# Fitting a minibinder to the helices of a phasin

The surface this 93-residue minibinder covers is mostly helical, rich in leucines and aromatic rings, with charged side chains scattered among them. It belongs to a phasin from Hyphomicrobiales. All structures and binding effects described here are computed rather than measured.

Target sequence: MAEINPSAENIREMLTEALARLRKANEEYFELLERGLSSSPLPIADQAKQFCSFMQRNASATFDFGDKLVQARDVQDALKLQSEFFQGQMQALTDQARSMGESAMKAATGAFTPKN

Starting binder: SKEVVKAFKKFIKIVIDLAKKLIDIFDGDHSKEDVKKTLKKLKKKAKKKEKELEENPDENVAEEFFPFPEVIPILRAALAVAVLGLLEEEKDN

Predicted structure:
């Protein structure tokens, strides 16, 4: 009766485990990278940490998307999830560009502040 | 540092392992050839990055501050392709 397709259910479990392992490895990578940046006396270190935080959020969103995608019930759900994820990523990119542009403006304004 | 490189290499090896397993799952299924081609591209790019890190372990950590920009989109595409292939297999069964 049941077309037992153990590969389908096992594949979802495998994908879920791989995503969890990837998420943990990603967290370890960015934790070590941020620690190195916090030790740096370079002025660019603050901007690098801001971009690092954005990349962490982007990677986390990708893993969250992956978890949802693995649980999709049909192709329509999977395609909808991809569309919503792409739109969210475009918004996040726009917000990050605006935030970094504001940081650059504040730095330029500070450097442009007359000392006369 | 060496610890940052080791952490990234661990991530890349997980990607390679996943790609290998997915390719094996779709092996022999002629209707899934596009899925297998996409997964093979993922594996090839991931192995290329792994080799680059082994040959130049200290050089690119800061310069390739974000090696994930190359890998994350490929991983995302591979996940999407694999799930869509899986859903089509479930529909046929």
């Amino acid at each position: 009766m049941a077309e037992i397709n153990p590969s389908a259910e096992n594949i979802r479990e495998m994908l879920t485990e791989a995503l969890a392992r990837l998420r943990k490895a990603n967290e370890e990578y960015f934790e070590l990278l941020e620690r190195g940046l916090s030790s740096s006396p370079l002025p660019i270190a603050d901007q690098a940490k801001q971009f690092c935080s954005f990349m962490q959020r982007n990677a986390s969103a990708t893993f969250d998307f992956g978890d949802k995608l693995v649980q999709a019930r049909d192709v329509q759900d999977a395609l909808k999830l991809q569309s919503e994820f792409f739109q969210g990523q475009m918004q996040a990119l726009t917000d990050q560009a605006r935030s970094m542009g504001e940081s650059a403006m504040k730095a330029a304004t500070g450097a442009f502040t007359p000392k006369n | 540092s060496k610890e940052v490189v080791k952490a990234f290499k661990k991530f890349i090896k997980i990607v390679i392992d996943l790609a290998k397993k997915l390719i094996d799952i779709f092996d022999g299924d002629h209707s899934k050839e596009d899925v297998k081609k996409t997964l093979k591209k993922l594996k090839k790019k991931a192995k290329k990055k792994e080799k680059e890190l082994e040959e130049n372990p200290d050089e690119n950590v800061a310069e390739e501050f974000f090696p994930f920009p190359e890998v994350i989109p490929i991983l995302r595409a591979a996940l999407a392709v694999a799930v869509l292939g899986l859903l089509e297999e479930e529909k046929d069964n």

The binder's helix 1 runs along the target from I11 to L32. Helix 3 and the loop after it reach target Y29 and F51, while helix 4 meets target T62, L69, V75 and R12, among others. Each trial mutates the parent sequence, meaning the best binder so far.

## The middle of helices 1 and 4

Trial 1. Is the F11→W + L75→S variant a weaker or stronger partner for the target?

Result: Much weaker, the prediction suggests. In the parent, F11 nestles among target L22, A25, N26 and F63, and binder L75 touches the same target leucine. The variant cannot be placed reliably. Tryptophan may crowd this patch while serine withdraws nonpolar surface from it.

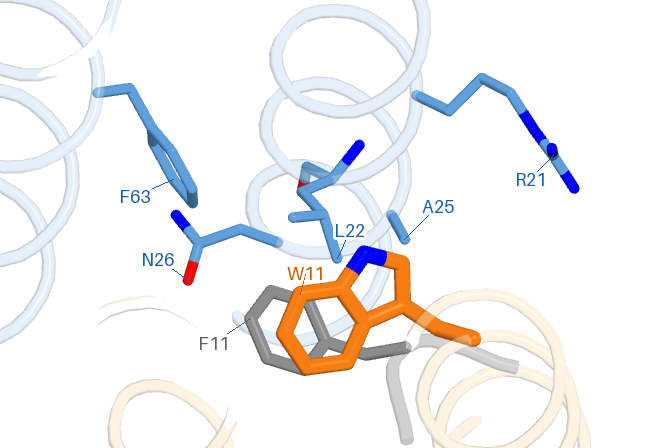
F11→W, overlaid on the parent's pose, with the old side chain gray, the new one orange, and target R21, L22, A25, N26 and F63 blue. In every panel, a dashed line is a polar contact in that particular model; a bond that most other predictions lack is treated as absent in the text.

Trial 2. Assume F66→A + I72→M is introduced. Is binding predicted to drop?

Result: No, it is predicted to rise, and this becomes the parent sequence. Binder F66 only grazes target Y29, so alanine gives up little. Where I72 touches target T62, methionine also reaches A59 and F63. Its longer, flexible chain plausibly fills the space better, though either mutation could contribute.

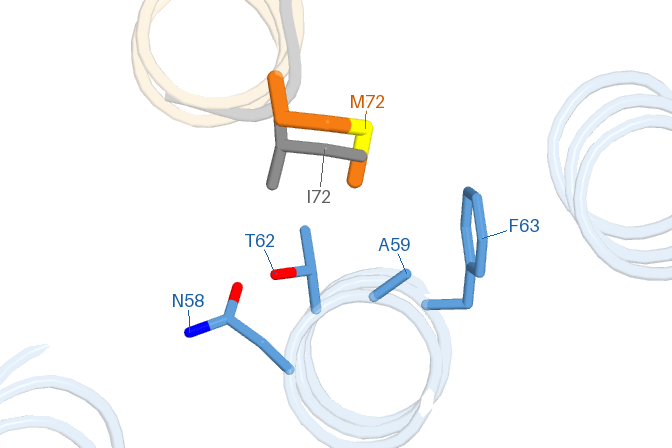
I72→M beside target N58, A59, T62 and F63.

## Along helices 1 and 4

Trial 3. Does V4→I + L87→I favor binding or disfavor it?

Result: Neither, by the prediction, so the parent stays. Binder I4 keeps valine's contacts with target Y29 and L32 and adds L33. Binder I87 keeps target R73, D74 and V75 and adds A72. These conservative swaps touch more neighbors without evident benefit.

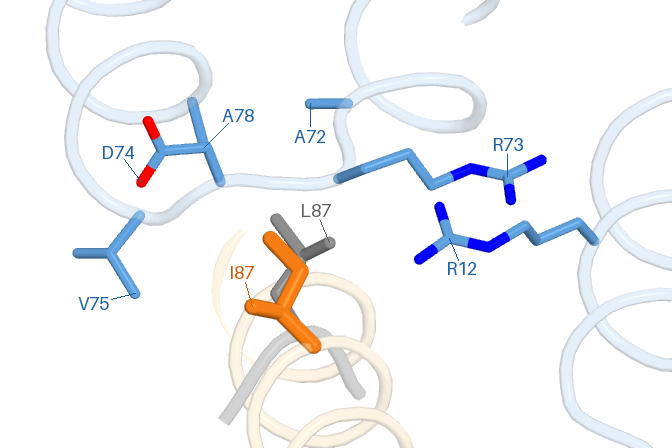
L87→I with target R12, A72, R73, D74, V75 and A78.

Trial 4. What would you expect K21→E + L79→Q to do to binding, if anything?

Result: It is predicted to weaken it greatly. Binder K21 lies against target M14, and L79 brushes target L15, L19 and L69. No dependable bound arrangement emerges for the variant. A polar amide among leucines could be costly, as could the charge reversal.

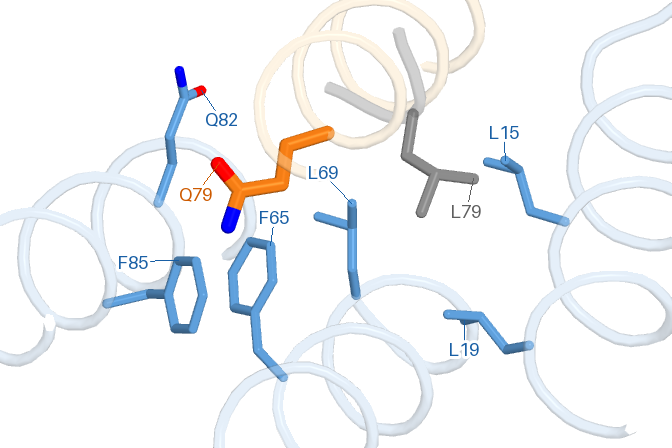
L79→Q among target L15, L19, F65, L69, Q82 and F85.

Trial 5. Could R76→L + E90→W cost the binder some of its grip?

Result: No, the modelled grip stays about the same, and the parent is kept. Leucine retains arginine's contacts with target F65 and F85 and adds T62. Tryptophan still touches target A8 but trades glutamate's salt bridge to target R12 for packing, so that charge pair seems replaceable here.

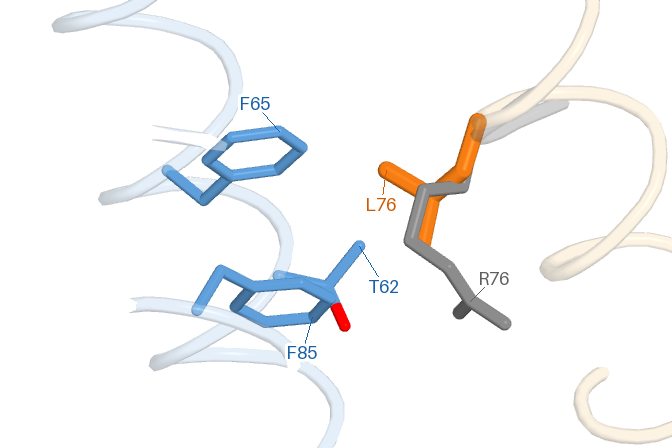
R76→L next to target T62, F65 and F85.

Trial 6. Is binding preserved in the I14→Q + M72→A variant?

Result: No, predicted binding is sharply reduced. The parent's I14 rests on target R21 and L22, and its M72 spans target A59, T62 and F63. The variant's placement is uncertain, but making one site polar and shortening the other probably erodes hydrophobic packing on both helices.

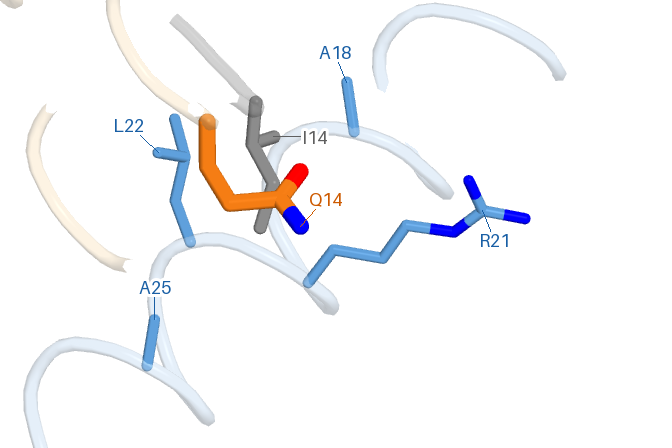
I14→Q facing target A18, R21, L22 and A25.

Trial 7. Is the F11→Y + E63→H variant a weaker or stronger partner?

Result: Far weaker, as computed. Binder E63, on helix 3, has no lasting target contact, whereas F11 sits against target L22, A25, N26 and F63. Burying tyrosine's hydroxyl there may be unfavorable, although the variant yields no trustworthy complex in which to check.

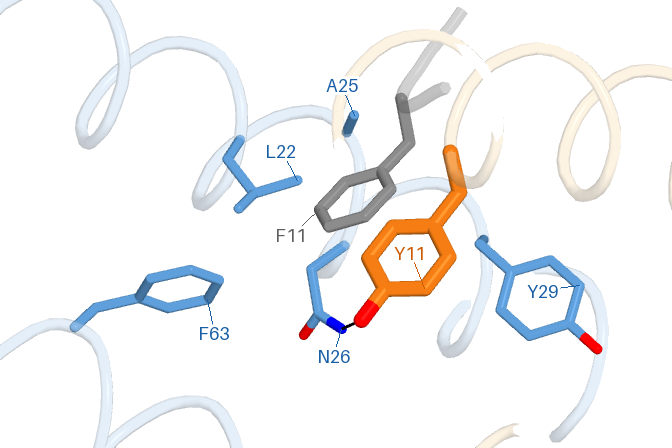
F11→Y with target L22, A25, N26, Y29 and F63.

## The two ends of the interface

Trial 8. Suppose the binder carries I25→M + L87→N. Is binding predicted to drop?

Result: Yes, it is predicted to drop. Methionine covers target I11 and M14 just as isoleucine does. Asparagine stays against target R73 and forms hydrogen bonds to R12 and the A72 backbone, but loses leucine's contacts with D74 and V75. The new bonds may not repay the lost packing, since polar groups must shed water to form them.

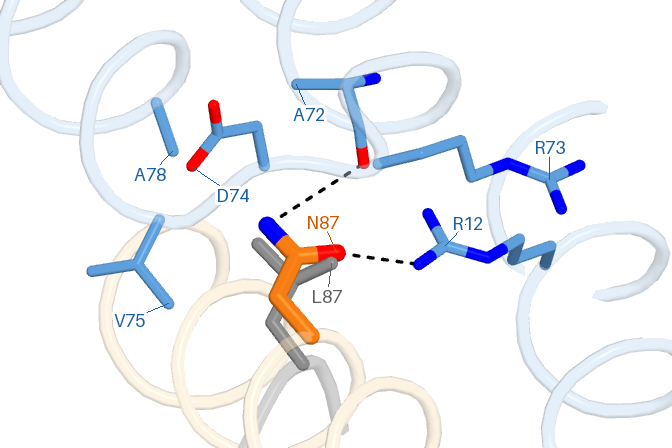
L87→N near target R12, A72, R73, D74 and V75.

Trial 9. Does F11→L + F65→L favor binding or disfavor it?

Result: It disfavors predicted binding. Binder L11 keeps target L22, A25 and N26, exchanging F63 for Y29. On helix 3, the binder's F65 touches target L33, F51 and C52, while leucine reaches only L33. That shrunken footprint is a plausible cause, though the pair does not isolate it.

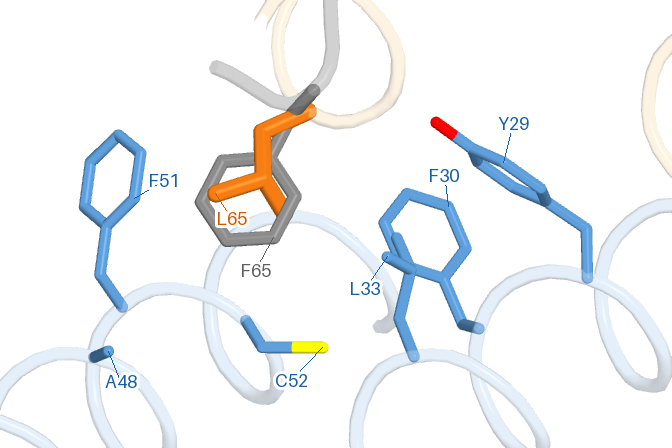
Binder F65→L beside target Y29, F30, L33, A48, F51 and C52.

Trial 10. What would you expect from V83→W + E90→L?

Result: Weaker predicted binding. Tryptophan keeps valine's contacts with target L69 and V70, adding R12, L15 and a hydrogen bond to the L69 backbone. Binder L90 retains target A8 but loses the R12 salt bridge. Elsewhere, binder R76 leaves target F65 and binder L84 leaves target V75, suggesting that the bulky ring unsettles helix 4.

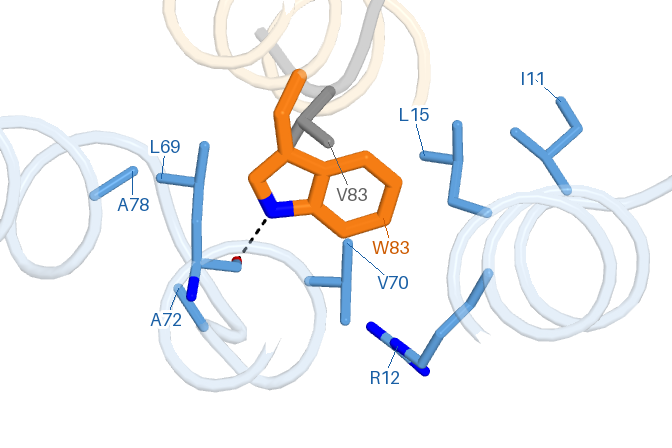
V83→W among target I11, R12, L15, L69 and V70.

## The target's leucines

Trial 11. Could I14→L + L84→H loosen the binder's grip?

Result: No, the predicted grip tightens, and both mutations join the parent sequence. Binder L14 packs against target R21 and L22 as isoleucine does. Histidine keeps target L79, gives up V75 and hydrogen-bonds to Q82, while binder L22 loses touch with target M14. Adding a polar bond while retaining some packing may help, as may leucine's shape at position 14.

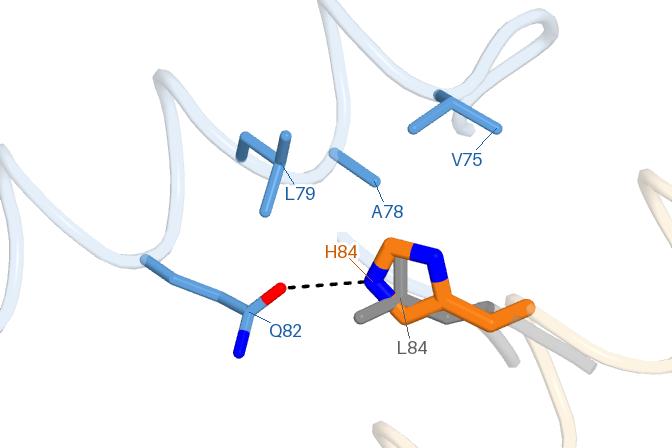
L84→H with target V75, A78, L79 and Q82.

Trial 12. Is binding preserved with L22→A + L79→G?

Result: No, it is predicted to fall steeply. Binder L22 and L79 meet target L15 and L19, respectively, and the variant finds no convincing bound position. Both mutations strip away hydrophobic bulk, and glycine may also destabilize helix 4.

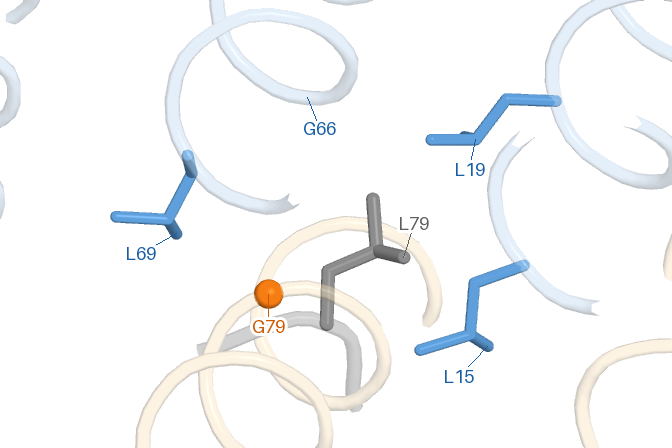
Binder L79→G opposite target L15, L19, G66 and L69.

## Around the target's N-terminal stretch

Trial 13. Does L86→W + L87→Q make a weaker or stronger partner?

Result: A much weaker one, in the prediction. Tryptophan adds target A8 to leucine's contact with I11, but glutamine lets go of target R73, D74 and V75. Binder F68 also loses target F30 and M55, and binder H84 loses target L79. As with asparagine, a polar residue at 87 seems a poor substitute, though tryptophan could share the blame.

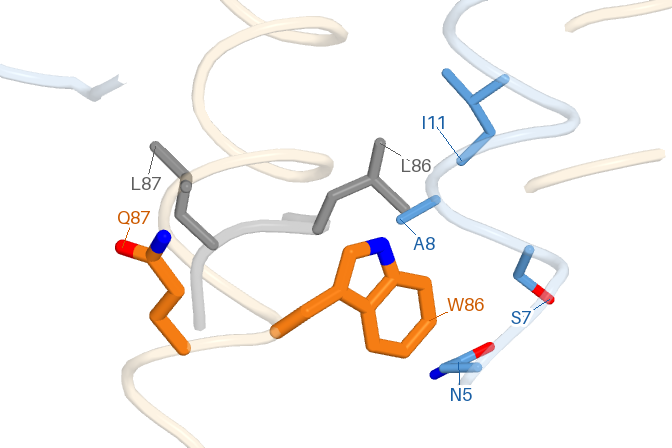
L86→W + L87→Q, with the parent overlaid on the new pose, near target N5, S7, A8 and I11.

Trial 14. Assume A7→E + K21→E is introduced. Is binding expected to drop?

Result: Yes, a large drop is predicted. In the parent, A7 touches target Y29, and K21 lies on target M14 near the like-charged R21. The variant binds in a different modelled position: E7 forms a salt bridge with target R21, while E21 hydrogen-bonds to target N10 and touches I11 and M14. These attractive contacts apparently cannot replace the original fit.

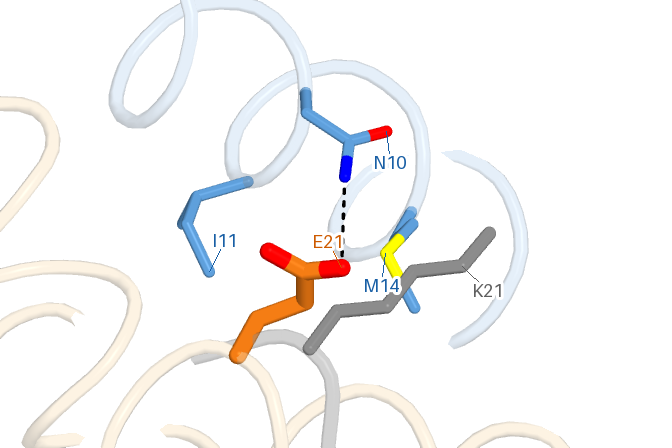
K21→E, with the parent overlaid on the new pose, beside target N10, I11 and M14.

## The patch around target Y29

Trial 15. Does K21→V + E64→L favor binding or disfavor it?

Result: It strongly disfavors computed binding. Valine loses lysine's contact with target M14. Binder position 64 keeps its backbone hydrogen bond to target Y29 and, as leucine, gains target L33. These modest contact changes do not explain so large a loss.

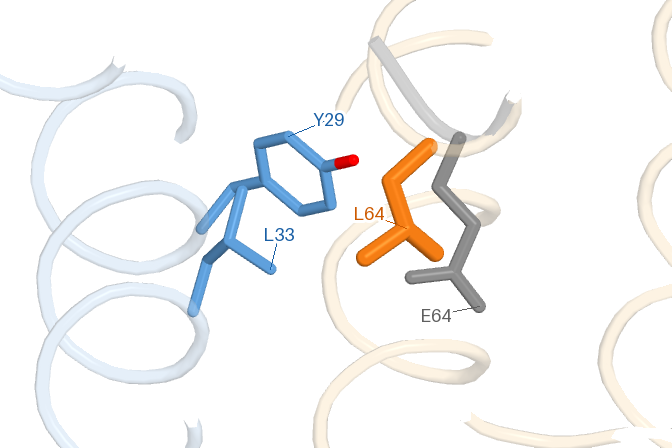
E64→L next to target Y29 and L33.

Trial 16. What would you expect F11→L + R76→S to do to binding?

Result: It is predicted to strengthen it, making this the parent sequence. Binder L11 keeps target A25 and N26, dropping L22 and F63 for Y29. Serine touches target F65 where arginine touches F85.

Packing shifts elsewhere too. Binder K10 gains target A25, and binder I25 gains target M14 and L15, while binder L22, F68 and L75 lose target L15, A59 and L22, respectively. The helices may be settling more comfortably. Since F11→L also appears in the unfavorable trial 9, its outcome seems to depend on the mutations around it.

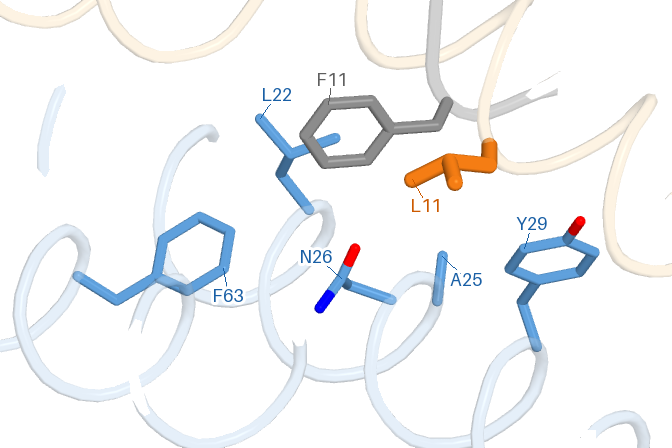
F11→L among target L22, A25, N26, Y29 and F63.

Trial 17. Could V4→P + K21→F cost the binder some grip?

Result: Yes, the modelled grip loosens greatly. Proline only skims target Y29 and L32, where valine packs, and phenylalanine keeps lysine's contact with target M14. Binder L18, L22 and P67 gain target A18, L15 and M55, respectively, but binder I25 loses target M14 and L15, and binder L79 loses target L15. Proline may disturb helix 1, or the ring may displace its neighbors.

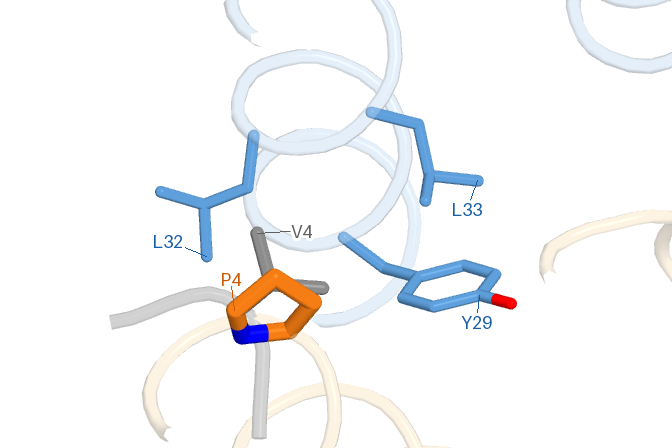
V4→P beside target Y29, L32 and L33.

## The whole interface

The best design comes from trial 16 and carries F11→L + I14→L + F66→A + I72→M + R76→S + L84→H. It is predicted to bind far better than the starting binder, with a confidently modelled interface.

Final binder: SKEVVKAFKKLIKLVIDLAKKLIDIFDGDHSKEDVKKTLKKLKKKAKKKEKELEENPDENVAEEFAPFPEVMPILSAALAVAVHGLLEEEKDN

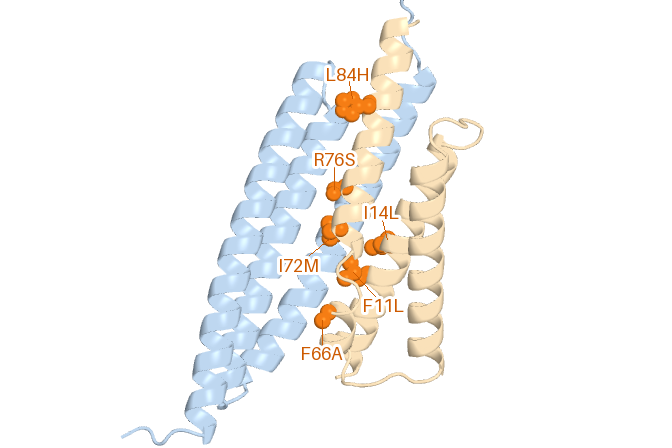
The final complex, with the target pale blue, the binder pale orange, and side chains that differ from the start as orange spheres.

What does this target want? The predictions favor a largely aliphatic face on helices 1 and 4, though paired mutations leave each position's role an inference. On helix 1, that means valine or isoleucine at 4 and alanine at 7 against target Y29, leucines at 11 and 14 along the target stretch from R21 to Y29, and isoleucine at 25 over target I11, M14 and L15. Binder K21 is worth keeping, as every variant replacing it fares far worse. On helix 3, phenylalanine at 65 provides the reach to target F51.

On helix 4, the predictions favor methionine at 72 against target T62 and F63, leucine at 79 and valine at 83 against target L69 and V70, and leucine or isoleucine at 87 beside target V75. Polar side chains have a place at 76, as serine, and at 84, where histidine meets target Q82.

They argue against rings larger than phenylalanine at binder position 11, tryptophan at 83, amides at 14, 79 or 87, and proline or glycine at the helical contacts tried. New hydrogen bonds and salt bridges look most useful when the surrounding packing survives.